# Mutating a minibinder against a DUF985 protein

The surface this binder covered on its target, a DUF985 domain-containing protein from Lentisphaerota, spanned strands, loops and short stretches of helix. It mixed nonpolar and aromatic side chains with glutamates and arginines. The 93-residue minibinder met it with its first and third helices and a loop near its N-terminus.

Target sequence: MKPEDIISSLELLPLAVEGGYFREIYRSERNAATNPPRCLGTSIYYFLRGHENSAWHLVKSDEIWFYHAGCSAIQLLLFPDGSWEERRIGADIEHRETPQSVIPAGVWQAAVLSKRNADVWGLFGACVFPGFEYEDFVPGDAAQLSIQYPSAAVRMRELGLA

Starting binder: GRDENGHTPRQARDLRLGFAVLKEVDRQIRDIRKAKAAGLTDDQFHNQVRGALLAGLAEAKRLNIPRFVAALEAWIRNNDEDQEDARERARRR

Here is the predicted structure of the unmutated complex.
């Protein structure tokens, strides 16, 4: 199945700023007791083609990525304490891929597909709790993040995320 | 300089205004998807989505936020491609 067929079949749109493609499939009709109000949770399809990135960003709510199909992702996380982590999001549990990744609120994240061939794609889910609003999304600057997290900088460059 | 998120005043302004445009477009598209579930044809759906995208694009241009102009142009291109794909499938029956 070609990437274009998946984009059309799932009615995905380009995701502004972060990159890739998305479609919101769920938004709770009930609200959390937050100020300003947020719904209890949201869920999207998130889709990457071979050379597309999930650009550096931070969300002010907790997020869970779910692997669904295709190529696995390599995700980098940069934590407030200055530490960092690399995860592989995919189905190959024997080779240390995990199908879900929990990103706490306030953690910088970026991702690429583990293979970058032109016809490669990955399909994921992303849930956000409390529900996603654009006011909670903070784009990151790769150069500034490389300076702030020097121990991650080599890996960021290797992955094309710096 | 930069605010608590590392953005210049111009960057913070552009992000705030641009995301407000996208938020409204997203709201309209959600309403259109509900109407599609209730019986819009594929052409009606894509035409209505295109209307919402064009309104957002006009607002992004009026606000002079080029990053969001480019994003909305990409959404329009994607919607037009999806509409043509749907039309082609319908012709094949």
């Amino acid at each position: 199945m070609k990437p274009e067929d998946i984009i059309s079949s799932l009615e995905l749109l380009p995701l502004a700023v972060e990159g890739g493609y998305f479609r919101e499939i769920y938004r709770s009709e009930r609200n959390a007791a937050t100020n300003p109000p947020r719904c209890l949770g949201t869920s999207i399809y998130y889709f990457l083609r071979g050379h597309e990135n999930s650009a550096w960003h931070l969300v002010k709510s907790d997020e869970i990525w779910f692997y669904h199909a295709g190529c696995s992702a390599i995700q980098l996380l940069l934590f407030p304490d200055g530490s960092w982590e690399e995860r592989r999001i995919g189905a190959d549990i024997e080779h240390r891929e995990t199908p879900q990744s929990v990103i706490p609120a306030g953690v910088w994240q970026a991702a690429v597909l583990s293979k970058r061939n032109a016809d490669v794609w990955g399909l994921f889910g992303a849930c956000v709790f409390p529900g996603f609003e654009y006011e909670d999304f903070v784009p990151g600057d790769a150069a500034q993040l490389s300076i702030q997290y020097p121990s991650a900088a080599v890996r960021m460059r290797e992955l094309g995320l710096a | 300089g930069r605010d608590e998120n590392g953005h210049t005043p111009r960057q913070a302004r552009d992000l705030r205004l641009g995301f407000a445009v996208l938020k409204e477009v997203d709201r309209q598209i959600r309403d259109i998807r509900k109407a599609k579930a209730a019986g819009l044809t594929d052409d009606q759906f894509h035409n209505q989505v295109r209307g919402a995208l064009l309104a957002g694009l006009a607002e992004a241009k009026r606000l002079n936020i080029p990053r969001f102009v480019a994003a909305l142009e990409a959404w329009i291109r994607n919607n037009d491609e999806d509409q043509e794909d749907a039309r082609e499938r319908a012709r094949r029956r």

All structures and changes in binding described here were computed, not measured. Each candidate added one mutation to the running best, initially the starting binder, and was compared with it.

## F19L

When F19L went into the binder, predicted affinity for the target held. Phe19, on binder helix 1, had rested against the target's Val17, Tyr134 and Phe137. Leucine kept both aromatic partners and traded Val17 for Pro139, while other contacts came and went across the interface. A smaller hydrophobic side chain apparently served this nonpolar patch about as well. The mutation was not kept.

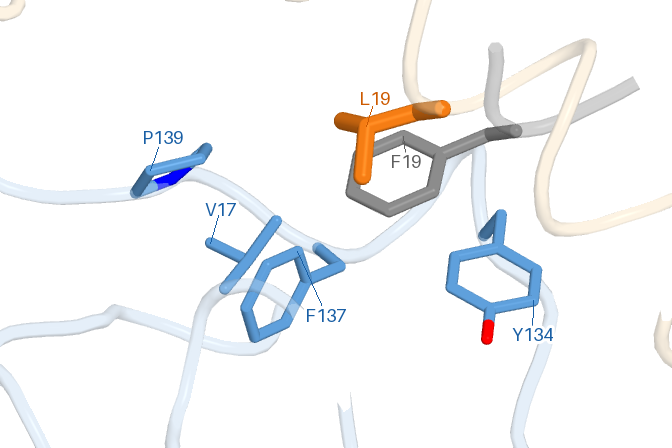
F19L beside the target's Val17, Tyr134, Phe137 and Pro139, with the old side chain in gray, the new one in orange and target residues in blue. These views use one predicted model apiece and draw its polar contacts as dashes; a bond that most other predictions lack is treated as absent in the text.

## F68D

Variant F68D was predicted to be strongly affinity-lowering. Phe68, on binder helix 3, had leaned on the target's Val17, whereas aspartate found no lasting partner. A carboxylate is costly to take out of water, and a valine side chain offers nothing in return, which may explain the large loss. Phe68 stayed.

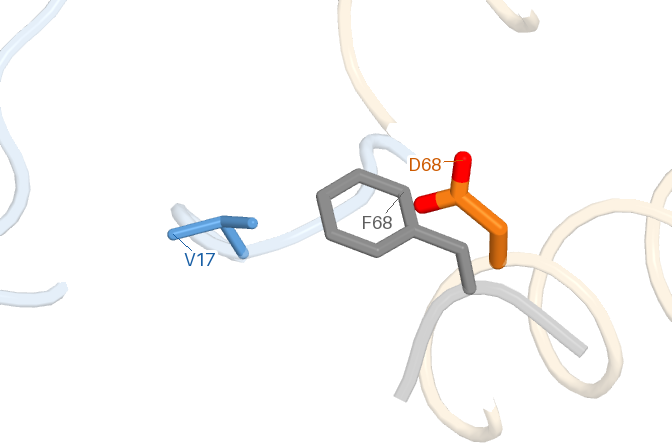
F68D with the target's Val17.

## R33D

The thing to know about R33D is that it weakened the modelled interaction. Arg33, on binder helix 1, had formed a salt bridge with the target's Glu11 and a hydrogen bond to its backbone. It also lay against the target's Arg23, despite their like charges. Aspartate kept none of this, and the salt bridge from binder Arg30 to target Glu24 disappeared too. The short acid may have been a poor fit near Glu11, and it was dropped.

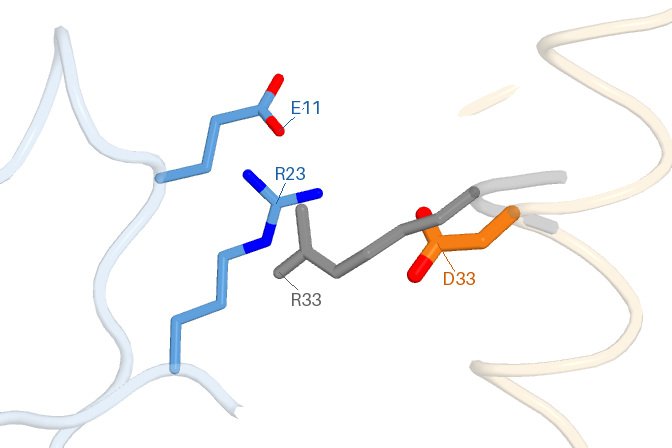
R33D with the target's Glu11 and Arg23.

## D26I

D26I on the binder left predicted binding flat against the running best. Asp26, on helix 1, had both touched and hydrogen-bonded to the target's Tyr134. Isoleucine still touched the tyrosine but could not make the bond. The binder's Leu22 and Lys23 also came away from Tyr134, and its Ala71 from target Ala16. Nonpolar contact from isoleucine perhaps offset those losses. The running best was unchanged.

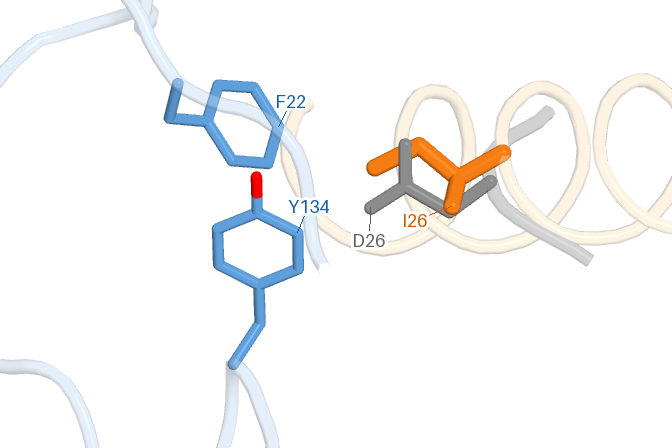
D26I near the target's Phe22 and Tyr134.

## R30Y

With R30Y in the binder, predicted affinity fell. Arg30, on helix 1, had paired with the target's Glu24 while lying along the like-charged Arg27. Tyrosine engaged neither consistently, and binder Trp75 lost touch with target Phe22. A stiff, neutral ring seemingly suited this charged patch less well than a long, flexible cation, so Arg30 remained.

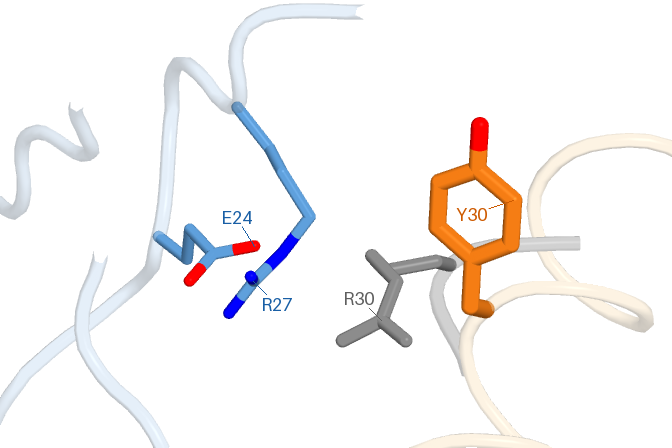
R30Y with the target's Glu24 and Arg27.

## R33H

Variant R33H was computed to be affinity-preserving. Histidine gave up the helix 1 arginine's salt bridge and hydrogen bond to target Glu11, but stayed in contact with both Glu11 and Arg23. Binder Ile29 also reached target Leu13. Histidine is mostly neutral, so less repulsion from Arg23 may have balanced less attraction to Glu11. It was not carried forward.

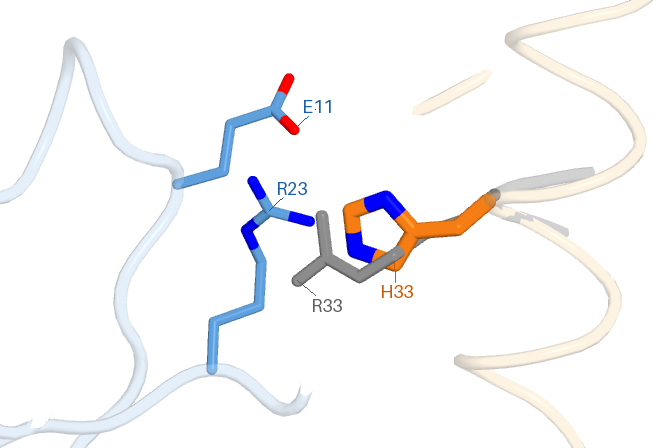
R33H beside the target's Glu11 and Arg23.

## R33E

R33E left the strength of the predicted interaction about where it was. Glutamate held on to neither of arginine's target partners, Glu11 and Arg23. The salt bridges from binder Arg30 to target Glu24 and from binder Lys36 to target Glu11 also went, as did binder Arg67's contact with target Val17. The contacts do not explain why glutamate was tolerated when aspartate was not. The binder kept Arg33.

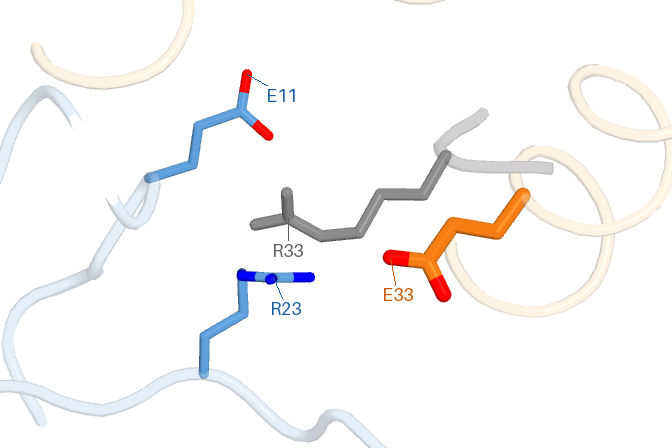
R33E near the target's Glu11 and Arg23.

## F19S

F19S on the binder sent predicted binding down against the running best. Serine touched the target's Tyr134 and hydrogen-bonded to its backbone, but let go of Val17 and Phe137. The binder shifted on the surface, gaining contact with target Leu13 and losing salt bridges to Glu11, Glu24 and Glu133. Taken with the tolerated leucine, this suggested that helix 1 needed hydrophobic bulk here. Serine was set aside.

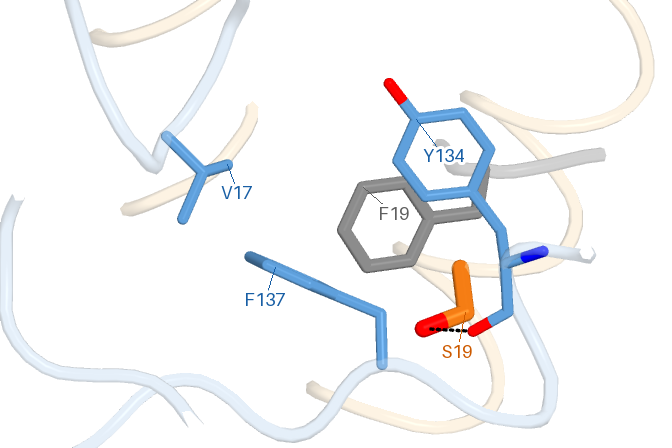
F19S with the target's Val17, Tyr134 and Phe137.

## N78V

When N78V went into the binder, predicted affinity rose sharply. Asn78, on helix 3, had sat against the target's Pro14, and valine reached Leu13 as well. Neither target side chain can hydrogen-bond with an amide, so a compact nonpolar group was probably the better match. The gain came even though binder Arg33 eased off target Arg23 and binder Ala71 off target Ala16. This candidate became the running best, and N78V was carried forward.

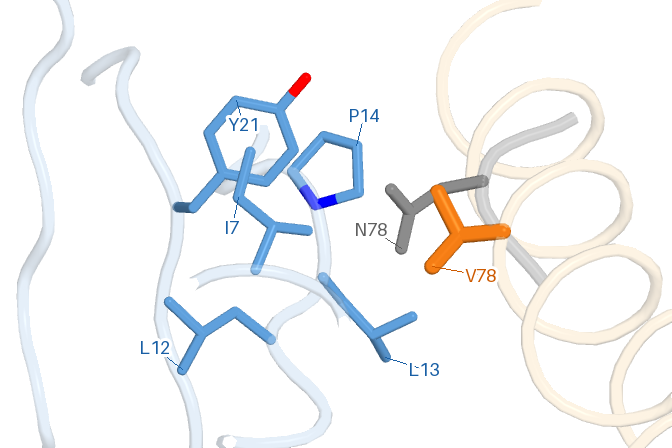
N78V among the target's Ile7, Leu12, Leu13, Pro14 and Tyr21.

## R33M

Variant R33M was predicted to lower affinity greatly. In the running best, Arg33 on helix 1 still formed its salt bridge to target Glu11. Methionine lost it and settled against target Arg23. Binder Lys23 and Arg30 also packed less closely with target Glu135 and Arg27, respectively, and binder Trp75 lost its hydrogen bond to the backbone of target Pro14.

The missing salt bridge alone was an unconvincing cause, since histidine and glutamate had shed it without clear penalty, albeit before N78V. The wider loosening may have contributed. The mutation was discarded.

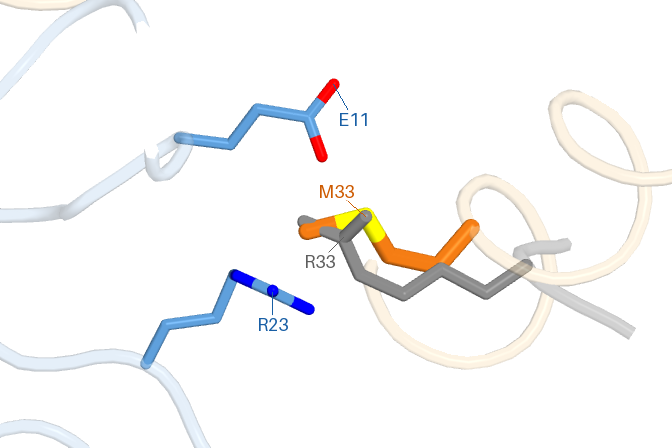
R33M alongside the target's Glu11 and Arg23.

## D85R

The thing to know about D85R is that it made little difference to modelled binding. In the running best, Asp85 on helix 3 hydrogen-bonded to the target's Ser8. Arginine simply rested against that serine, while binder Lys23 drew back from target Glu135. Tolerance of a charge reversal suggested that neither the acid nor its hydrogen bond was essential. Asp85 was retained.

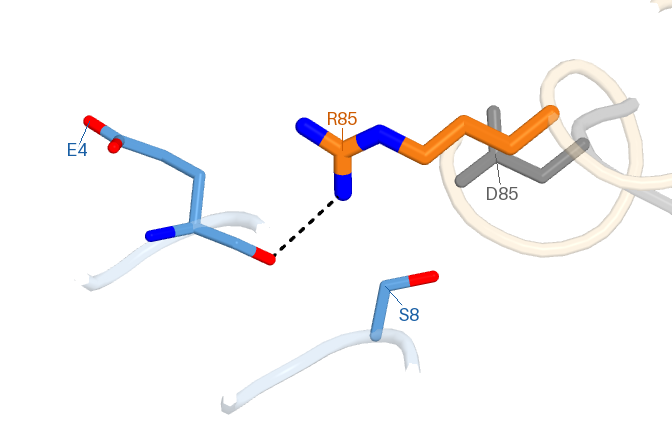
D85R with the target's Glu4 and Ser8.

## W75M

W75M on the binder moved predicted binding up against the running best. Trp75, on helix 3, had covered the target's Leu13, Pro14 and Phe22 and hydrogen-bonded to the Pro14 backbone. Methionine kept just the packing against Pro14.

Elsewhere, binder Ala71 returned to target Ala16, and binder Arg33 regained target Arg23 and the Glu11 backbone, though binder Asp85 lost its bond to target Ser8. The slimmer, more flexible side chain may have let the helices settle better, since its own contacts did not account for the gain. W75M joined N78V in the running best.

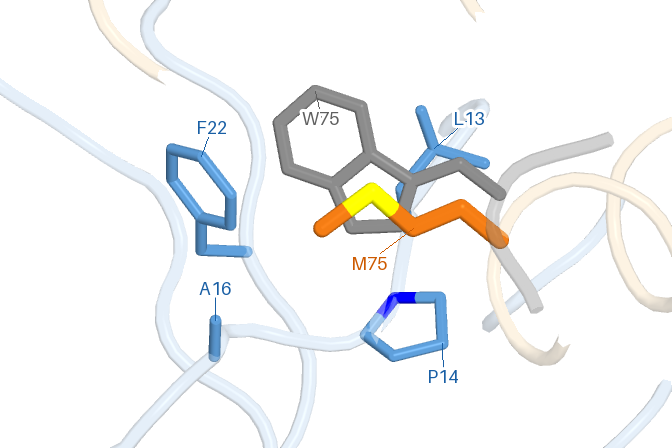
W75M beside the target's Leu13, Pro14, Ala16 and Phe22.

## N5S

With N5S in the binder, predicted affinity held steady. Asn5, in the N-terminal loop, had lain against the target's Val138. The shorter serine only grazed Val138, Pro139 and Asp141, and the backbone of binder Gly6 lost a hydrogen bond to target Gln144. These loop contacts seemed to contribute little. The mutation was not adopted.

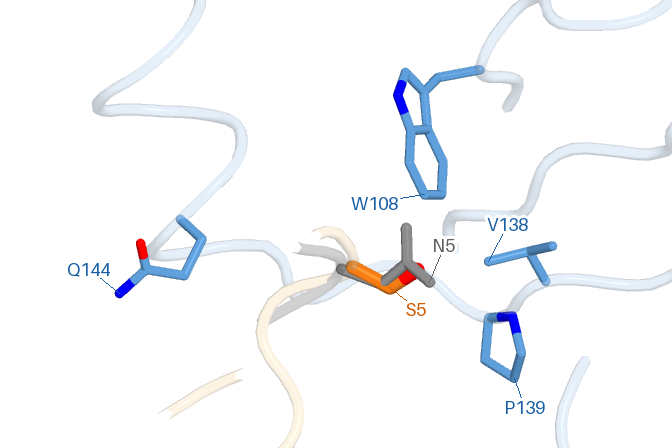
N5S near the target's Trp108, Val138, Pro139 and Gln144.

## R67M

Variant R67M came out as affinity-preserving in the prediction. Arg67, on binder helix 3, had pressed against the target's Val17, which methionine merely brushed. The arginine had no salt bridge to the target, which may be why its charge was dispensable. The running best stood.

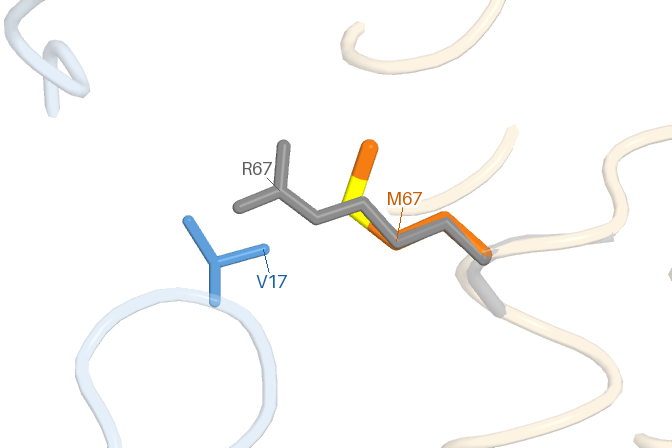
R67M with the target's Val17.

## F68I

F68I left the predicted strength of the interaction essentially alone. Isoleucine, on helix 3, made only slight contact with the target's Val17, where phenylalanine had rested. Binder Leu22 and Ala74 picked up target Ala16 and Pro14, respectively, while binder Lys23 and Asp26 packed less closely with target Tyr134. Set against aspartate's large loss in the starting binder, this suggested that nonpolar character mattered more here than the ring. Phe68 stayed in place.

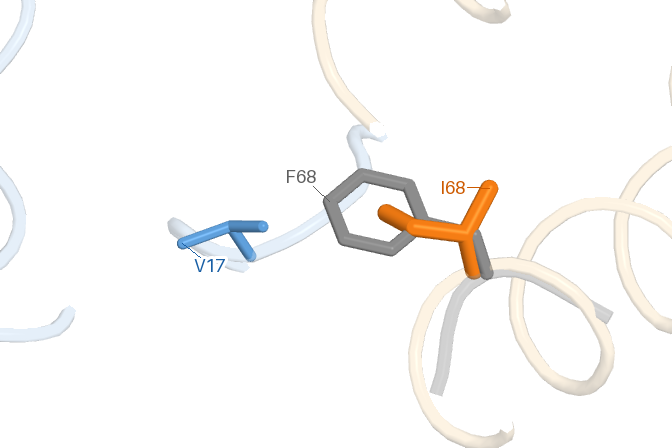
F68I beside the target's Val17.

## The resulting design

The overall best carried W75M and N78V. Its predicted binding was far better than the starting binder's, and its interface was modelled with confidence.

Final binder: GRDENGHTPRQARDLRLGFAVLKEVDRQIRDIRKAKAAGLTDDQFHNQVRGALLAGLAEAKRLNIPRFVAALEAMIRVNDEDQEDARERARRR

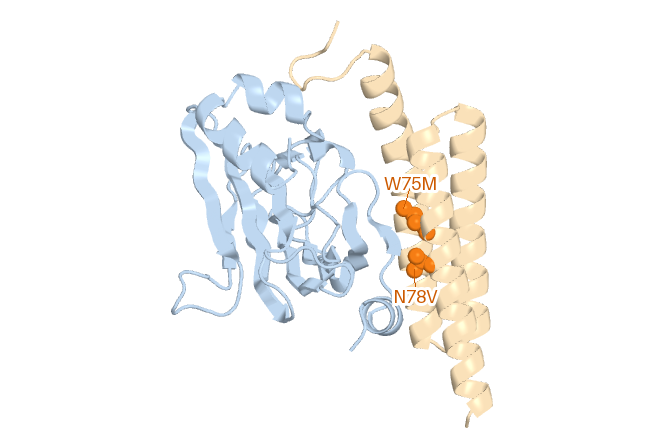
The whole final complex, with the target in pale blue, the binder in pale orange and the side chains changed by W75M and N78V as orange spheres.

## What this target wants from a binder

The predictions favored nonpolar side chains on binder helix 3, facing the target's stretch from Leu13 to Val17. Valine at binder position 78 gave the large gain, and methionine then outperformed tryptophan at 75, so more bulk was not always better. Position 68 accepted phenylalanine or isoleucine, while aspartate was the residue to avoid.

On binder helix 1, they favored a sizeable hydrophobic residue at 19, phenylalanine or leucine over serine, against the target's Tyr134 and Phe137. Arginine was preferable to tyrosine at 30, opposite target Glu24. At 33, near target Glu11, nothing tried beat arginine: histidine and glutamate matched it, while aspartate and especially methionine lowered predicted binding, a pattern that no simple charge rule captured.

Binder positions 5, 26, 67 and 85 each tolerated the one substitution tried. The predictions pointed instead to 19, 30, 33, 68, 75 and 78 as the positions where the choice of side chain deserved the most care.